# A nanobody at the surface of a Clan AA aspartic protease

The starting design was a nanobody that sat against a Clan AA aspartic protease from Thermoprotei, mainly through its CDR2 and CDR3 loops. All structures and outcomes here were computed, not measured.

Target sequence, possibly one domain of the protein: MGLRIPVKLVKGDRRVQVNALLNTGFEASKPLVSIPIGVAEALKLRPTRPLTFEGPGLTMGAAYHAGEVVVEVSQQGSTRRVSAEAIITVGEDEVALSDKCIEQLGIVIDLKGRRWWLT

Starting design: EVQLVESGGGLVQPGGSLTLSCAASGSSISLYVPAWYRQAPGKKRELVAGITRTGDTNYADSVKGRFTISRDNAKNSVYLQMNSLRAEDTAVYYCAVREHVFGSYAHWGQGTLVTVSS

Predicted starting complex, target first:
């Protein structure tokens, strides 16, 4: 069972606070954030072109490029931000951070203790 | 760790039907996004059917209207109903699950062989 953390997603002057899955299996060459339709609507993200990705997502529902958002994580007075490409994902109900997004935010994960912290 | 065991494969005549089952153990199937894949001899493994976390289903064009994926969380199982079977449906069928639609990590079953032949 993956770990969830509180994040803020920011697009321009719009922001939404959600619990996001730390999805280390979500591997990409750049920071990505998977965003369910309801959250995308709250940020007024616009789908542009379909994601041409192989695998379960191709047949599980549509996914769309939607520009960039800022992912913001705060813990004990520290705040970290990363710009990530937003992927609107039909058929999911939670926000998920890619491995590069987790890495660039400086998040350390302790799955046994079910803890996380910022480096 | 989730483990998956497929069953229900066998020999069937063209036009026949089969139901494949995928029994999950070690974890609840409700935590996952399941899919069925198949691999025919000399071909790449291809996605056949998937069911999203919100319950939407998707199918390869070659099976639309003939195959139905379903899940039964109480039985911790995923099913593939295959109707109007054709010779080109002959393959090893695999169940796979992921925690999210975007993940390089999948848990795979060992497969069950379906042969469609006169």
């Amino acid at each position: 069972m993956g770990l969830r953390i509180p994040v803020k997603l920011v697009k321009g002057d719009r922001r939404v606070q959600v619990n996001a899955l730390l999805n280390t299996g979500f591997e990409a060459s750049k920071p990505l954030v998977s965003i369910p339709i309801g959250v995308a609507e709250a940020l007024k993200l616009r789908p542009t072109r379909p994601l041409t990705f192989e695998g379960p997502g191709l047949t599980m529902g549509a996914a769309y490029h939607a520009g960039e958002v800022v992912v913001e994580v705060s813990q004990q007075g520290s705040t970290r931000r990363v710009s990530a490409e937003a992927i609107i994902t039909v058929g999911e109900d939670e926000v998920a951070l890619s491995d590069k997004c987790i890495e660039q935010l400086g998040i350390v994960i302790d799955l046994k203790g079910r803890r996380w912290w910022l480096t | 760790e989730v483990q998956l065991v497929e069953s229900g494969g066998g020999l069937v005549q063209p036009g026949g039907s089969l139901t494949l089952s995928c029994a999950a153990s070690g974890s609840s199937i409700s935590l996952y996004v399941p899919a069925w894949y198949r691999q025919a001899p000399g071909k790449k493994r291809e996605l056949v059917a998937g069911i999203t976390r919100t319950g939407d289903t998707n199918y390869a064009d070659s099976v639309k209207g003939r195959f139905t994926i379903s899940r039964d969380n109480a039985k911790n199982s995923v099913y593939l109903q295959m109707n109007s079977l054709r010779a080109e449906d002959t393959a090893v069928y695999y169940c796979a699950v992921r925690e999210h639609v975007f993940g390089s990590y999948a848990h795979w079953g060992q497969g069950t062989l379906v042969t469609v032949s006169s």

With each chain numbered sequentially, binder F102 lay in a largely hydrophobic pocket formed by target F26, S34, L51, F53, I87 and T89. Beside it in CDR3, H100 rested against target L21, E92 and A96. In CDR2, R53 formed a salt bridge with target E92, while CDR1 touched the target's N-terminus.

## 1. Positions 31 and 105

The predicted outcome of L to S at position 31 and Y to K at position 105 was improved engagement. S31 kept the leucine's contact with target M1, and neither residue at 105 held a steady contact. Binder F102 gained target L58, but the contacts offered little further explanation. This mutant became the working design.

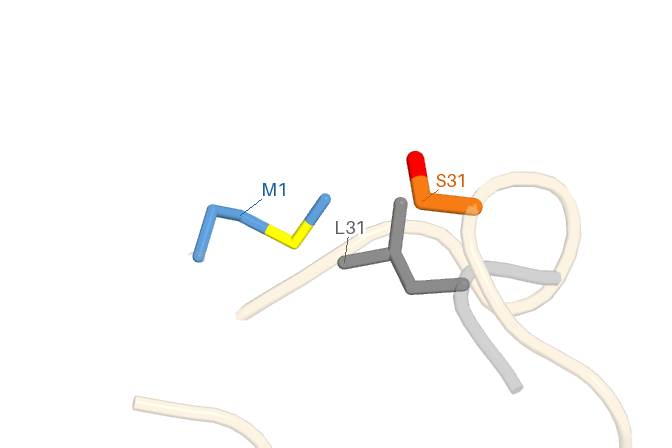
L to S at position 31 beside target M1, with the old side chain gray, the new one orange and the target blue. Dashes in these pictures mark polar contacts in a single prediction; the description keeps to bonds found in a majority of the models.

## 2. Positions 52, 100 and 103

After T to F at position 52, H to W at 100 and G to S at 103, predicted affinity was far lower. No reliable pose emerged, and the mutant was dropped. H100 had fitted against target L21, E92 and A96, where tryptophan may have been too bulky.

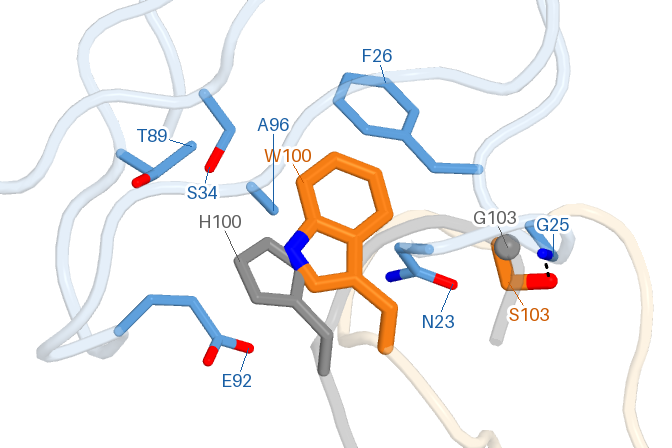
H to W at position 100 and G to S at 103, near target N23, E92 and A96.

## 3. Positions 50 and 99

Once G to W at position 50 and E to F at 99 were in the sequence, expected affinity fell sharply. The binder's placement became uncertain, and neither mutation was kept. Phenylalanine could not replace E99's salt bridge with target R4, and tryptophan may have crowded target M60, which G50 had grazed.

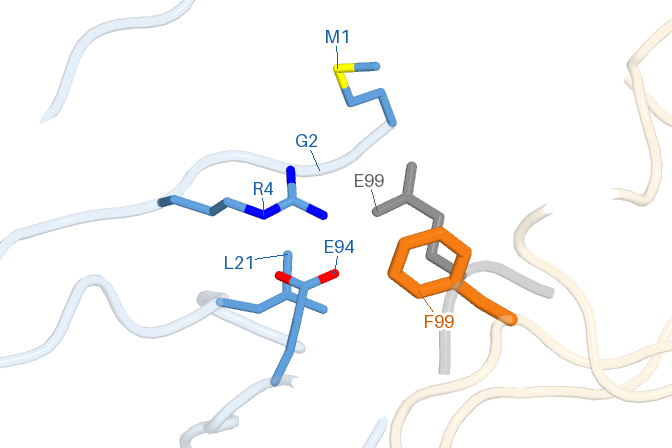
E to F at position 99, near target M1, G2 and R4.

## 4. Positions 52, 58, 101 and 103

The modelled outcome of T to F at position 52, N to F at 58, V to R at 101 and G to S at 103 was better engagement. Both new rings packed against target M60, whose flexible, sulfur-containing side chain suits aromatic partners. V101's backbone hydrogen bond with target T59 gave way to bonds from R101 to the backbone of target L58, M60, G61 and A62. Arginine, with its several donors, is well matched to a loop's exposed carbonyls.

S103 bonded to target N23, replacing the glycine's backbone bond with target G57, and binder R53 gained a salt bridge with target E94. No single mutation could be credited, and all four entered the working design.

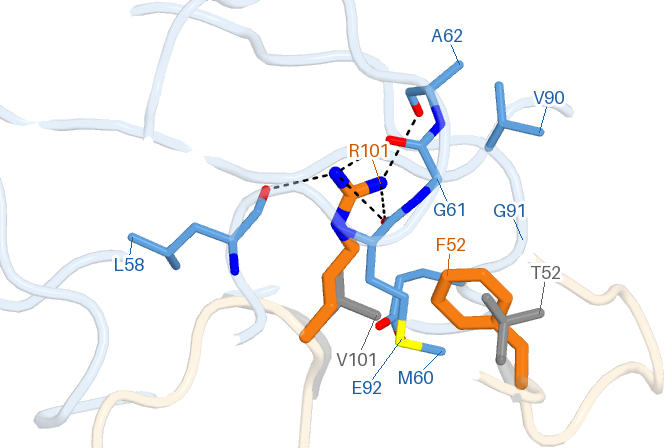
V to R at position 101 and T to F at 52, with target L58, M60, G61, A62 and E92.

## 5. Positions 58 and 101

After F to A at position 58 and R to A at 101, computed affinity was much lower. Alanine could supply neither the ring against target M60 and G61 nor the arginine's bonds to that loop, which probably explained the lack of a dependable pose. The working design stood.

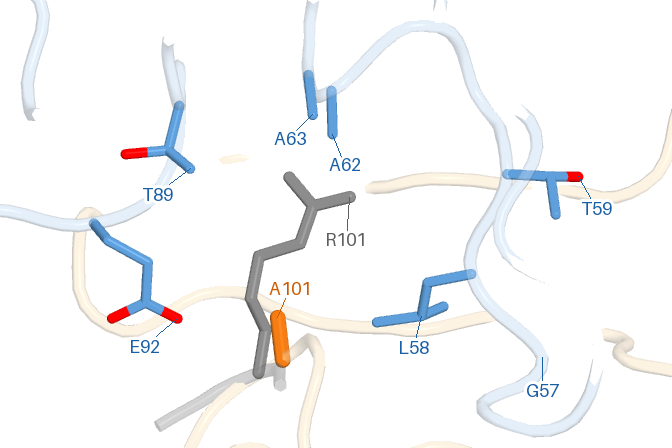
R to A at position 101, near target L58, A62 and E92.

## 6. Positions 53, 102 and 104

With R to W at position 53, F to I at 102 and S to T at 104 in place, predicted affinity dropped steeply. The binder sat differently. Where R53 had paired with acidic target E92, D93 and E94, W53 lay against target I37, P47, Y64 and I88. I102 left the pocket, and residue 104 moved from target G25 to A62. The mutant was set aside.

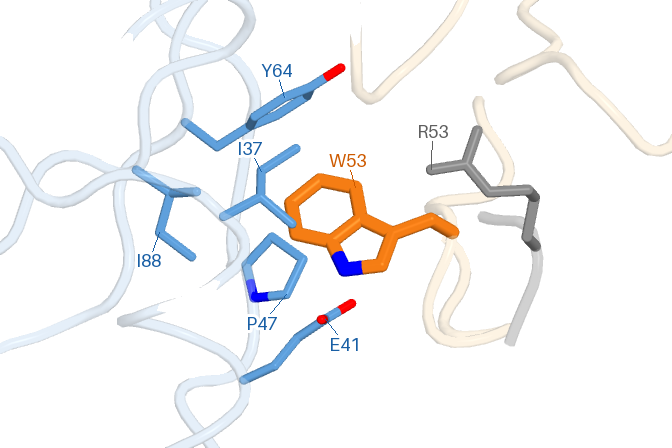
R to W at position 53 near target I37, P47, Y64 and I88, with the earlier binder laid onto the mutant's pose.

## 7. Positions 52, 101, 102 and 103

The outcome of F to T at position 52, R to V at 101, F to L at 102 and S to G at 103 was a large predicted loss. The mutant found no convincing pose and was discarded. Three mutations restored residues that had earlier supported a pose, casting suspicion on leucine, which may have underfilled the pocket beside target F26.

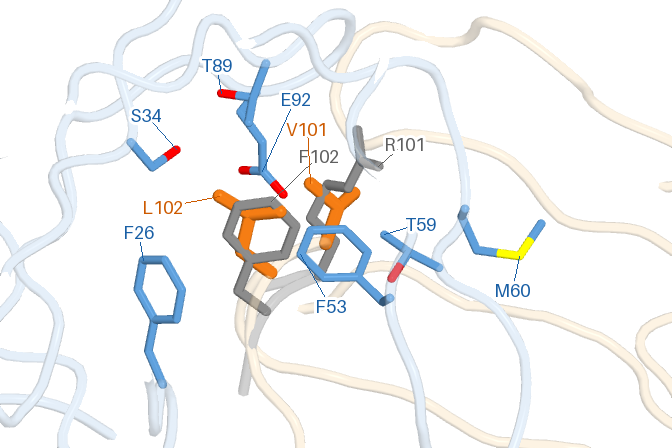
F to L at position 102 and R to V at 101, near target F26, M60 and T89.

## 8. Positions 54, 100 and 101

After T to S at position 54, H to G at 100 and R to A at 101, expected affinity was far lower. Placement was unresolved, and the working design stayed. The CDR3 mutations removed side chains that had both rested on target E92, and glycine may also have loosened the loop.

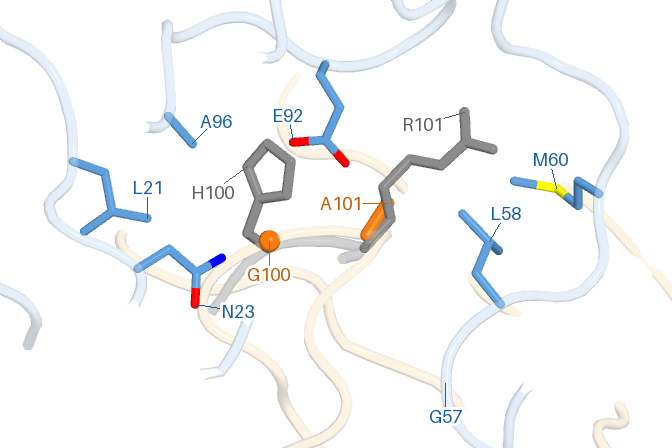
R to A at position 101 and H to G at 100, near target M60, E92 and A96.

## 9. Positions 58, 100 and 101

Once F to A at position 58, H to F at 100 and R to S at 101 were introduced, modelled affinity fell heavily. The mutant lacked a trustworthy pose and was not kept. Serine was probably too short to reproduce arginine's bonds along target L58 to A62, and alanine gave up the ring against that same stretch.

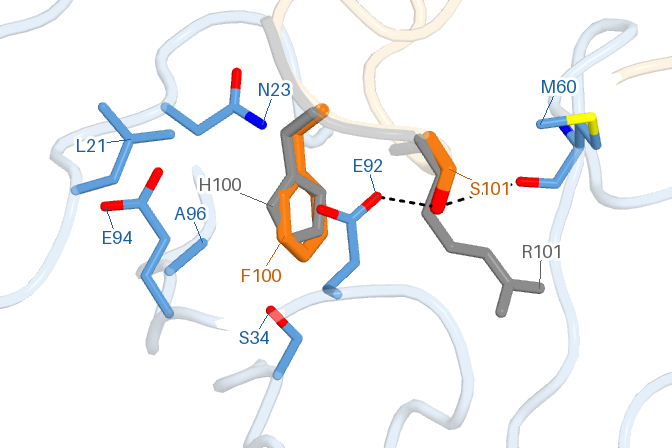
R to S at position 101 and H to F at 100, near target M60, E92 and A96.

## 10. Positions 50, 58, 98 and 102

The computed result of G to S at position 50, F to L at 58, R to L at 98 and F to P at 102 was a severe loss of engagement. No clear pose remained, and none was retained. G50 and R98 had only brushed the target, so proline seemed a likelier cause: it removed the pocket's aromatic occupant and constrained the backbone.

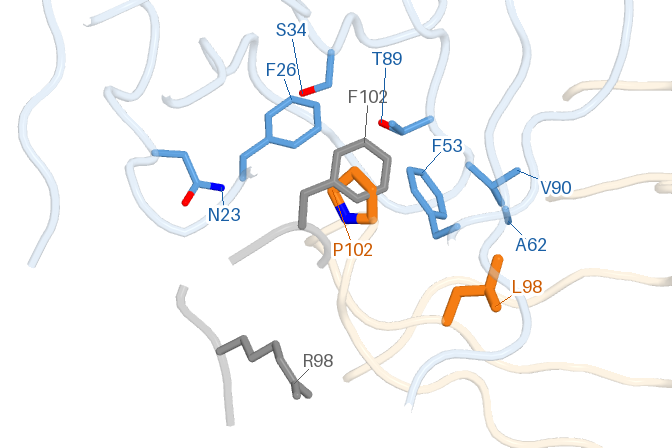
F to P at position 102 and R to L at 98, with target F26, S34 and T89.

## 11. Positions 54 and 101

After T to S at position 54 and R to A at 101, predicted affinity was much lower. The mutant could not be placed reliably and was rejected. Serine retained a hydroxyl that might have bonded to target G91 as T54 had, which pointed to the missing arginine as the greater cost.

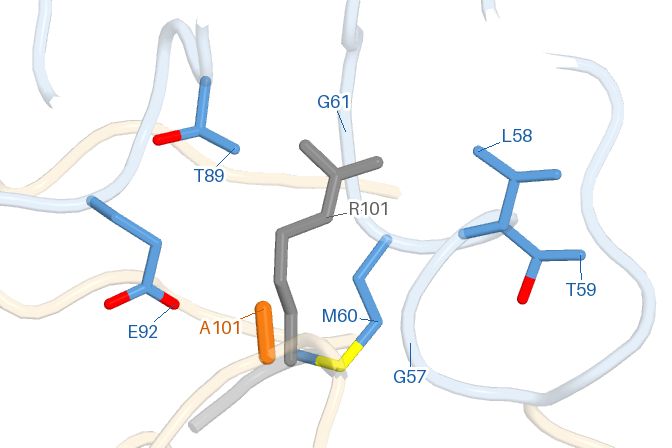
R to A at position 101, near target L58, M60 and G61.

## 12. Positions 32, 53 and 102

With Y to V at position 32, R to K at 53 and F to Y at 102 in the sequence, expected affinity was lower. K53 preserved the salt bridges, but V32 lost target M1. Y102 stayed in the pocket, exchanging target L51 and I87 for F53, perhaps because its hydroxyl suited those aliphatic residues poorly. Binder F52 also lost target M60 and E92. The working design was unchanged.

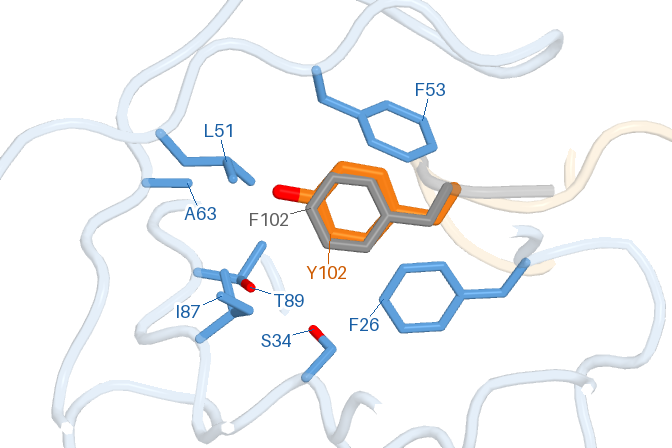
F to Y at position 102, among target F26, L51, F53 and I87.

## 13. Positions 54 and 100

The predicted outcome of T to K at position 54 and H to K at 100 was a large loss. The old residues had touched target D93 and E92 respectively, yet adding positive charge near these acids yielded no credible pose. Lysine may have been a poor substitute for histidine's compact ring against target A96. The pair was not adopted.

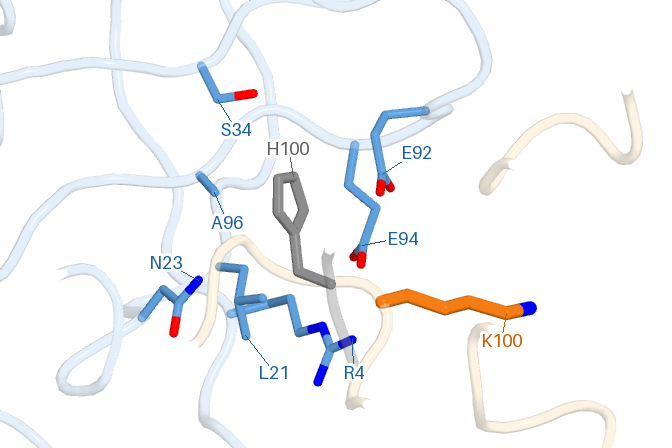
H to K at position 100 near target L21, E92 and A96, with the mutant laid onto the working design's pose.

## 14. Positions 52, 58 and 101

After F to T at position 52, F to N at 58 and R to A at 101, modelled affinity was lower. T52 touched only target G91, and N58 only target M60. A101 kept its backbone bond to target E92 but lost those along target L58 to A62. Although not carried forward, this mutant showed that a pose could survive with alanine at 101.

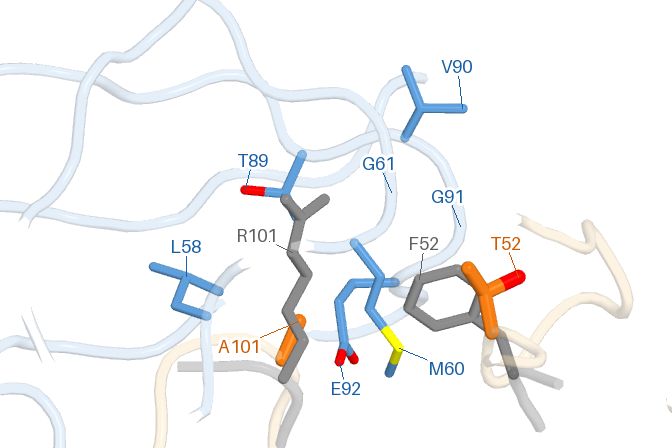
R to A at position 101 and F to T at 52, near target M60, G91 and E92.

## 15. Positions 31, 52 and 104

Once S to G at position 31, F to Y at 52 and S to G at 104 were present, computed affinity was far lower. With no settled pose, the mutant was dropped. The serines had touched target M1 and G25. Glycines may have made their loops too mobile, or the tyrosine hydroxyl may have fitted badly among target M60, G91 and E92.

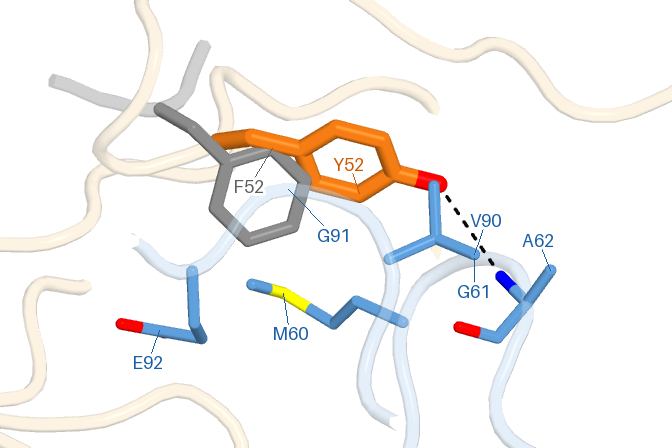
F to Y at position 52, near target M60, G91 and E92.

## 16. Positions 56, 99 and 102

The expected effect of D to T at position 56, E to P at 99 and F to M at 102 was much weaker engagement. M102 reached only target F26 in the pocket, suggesting that a flexible chain could not stand in for the ring. P99 lost target M1, G2 and R4, and T56 merely grazed target G91. None was kept.

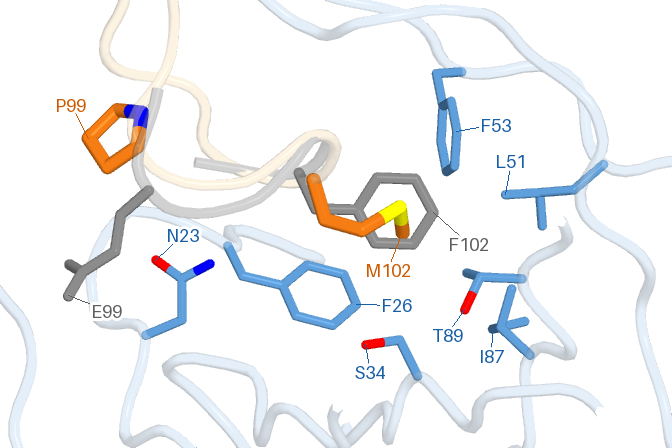
F to M at position 102 and E to P at 99, with target F26, L51 and I87.

## 17. Positions 31, 58 and 101

After S to L at position 31, F to N at 58 and R to A at 101, predicted affinity was sharply lower. Two side chains that had held target M60 and G61 were gone, the pose was doubtful, and the working design stood. The contacts did not explain why mutant 14, which shared N58 and A101, suffered less.

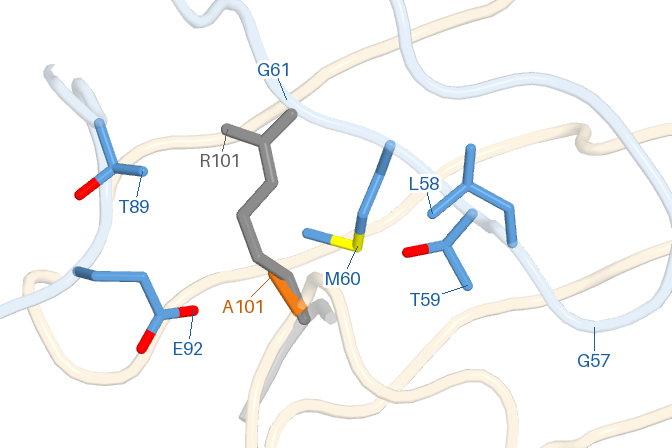
R to A at position 101, near target M60, G61 and E92.

## 18. Positions 98, 99, 101 and 104

With R to K at position 98, E to M at 99, R to Y at 101 and S to D at 104 installed, modelled affinity fell greatly. The mutant had no reliable placement and was discarded. Methionine lacked the charge to pair with target R4, and tyrosine could not match arginine's spread of hydrogen bonds. Either could have contributed.

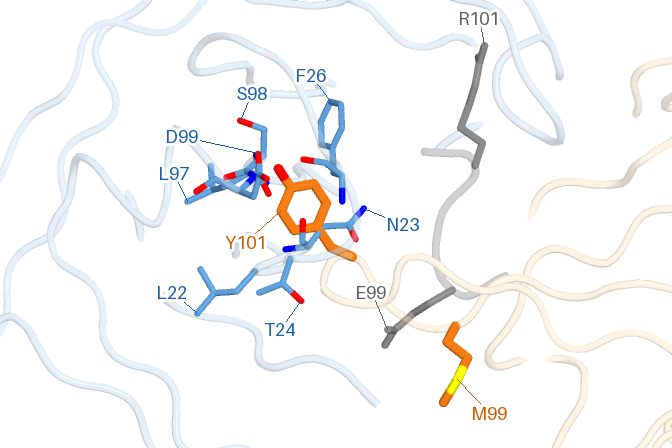
R to Y at position 101 and E to M at 99, with target N23, F26 and D99, the mutant laid onto the working design's pose.

## 19. Positions 34, 54 and 104

The predicted outcome of P to A at position 34, T to K at 54 and S to N at 104 was an improvement. N104 kept the backbone bond with target G25 and added a hydrogen bond to target E27, plausibly through its longer reach. K54 stayed against target D93 without threonine's bond to target G91, and A34, like the proline, brushed target M60.

Binder K105 now engaged target T24 and G25, while S103 lost its bond to target N23. Binder R53 lost its salt bridge with target E92 and approached the like-charged target R4. All three mutations entered the working design, and the tolerance of K54 suggested that K100 had been the liability in mutant 13.

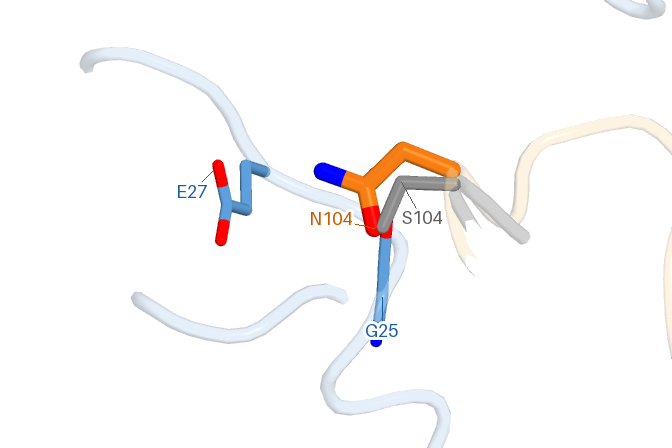
S to N at position 104, with target G25 and E27.

## The resulting design

Mutant 19, which also carried the mutations of mutants 1 and 4, was the best overall. It was predicted to engage the target far better than the starting design, with moderate confidence in its modelled interface.

Final design: EVQLVESGGGLVQPGGSLTLSCAASGSSISSYVAAWYRQAPGKKRELVAGIFRKGDTFYADSVKGRFTISRDNAKNSVYLQMNSLRAEDTAVYYCAVREHRFSNKAHWGQGTLVTVSS

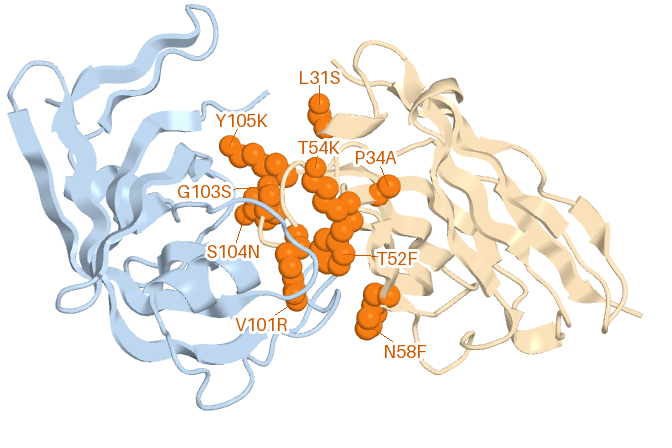
The final complex, with the target pale blue, the binder pale orange and side chains that differ from the start as orange spheres.

## What the target wanted from a binder

The predictions favored a CDR3 with phenylalanine at 102 to fill the pocket around target F26, L51 and I87, and arginine at 101 to bond with the backbone of target M60 to A62. They also favored histidine at 100 against target E92 and A96, and glutamate at 99 opposite target R4.

Around this core, the preferred design placed phenylalanines at 52 and 58 against target M60, a positive residue at 53 beside target D93 and E94, and hydrogen-bonding residues at 104 and 105 near target T24, G25 and E27.

Because mutations always came in groups, these individual preferences remained inferences. The predictions argued against shortening 101, removing the charge at 53 or 99, putting glycine into the contact loops, and replacing H100 or F102, even with the other aromatic residues tried.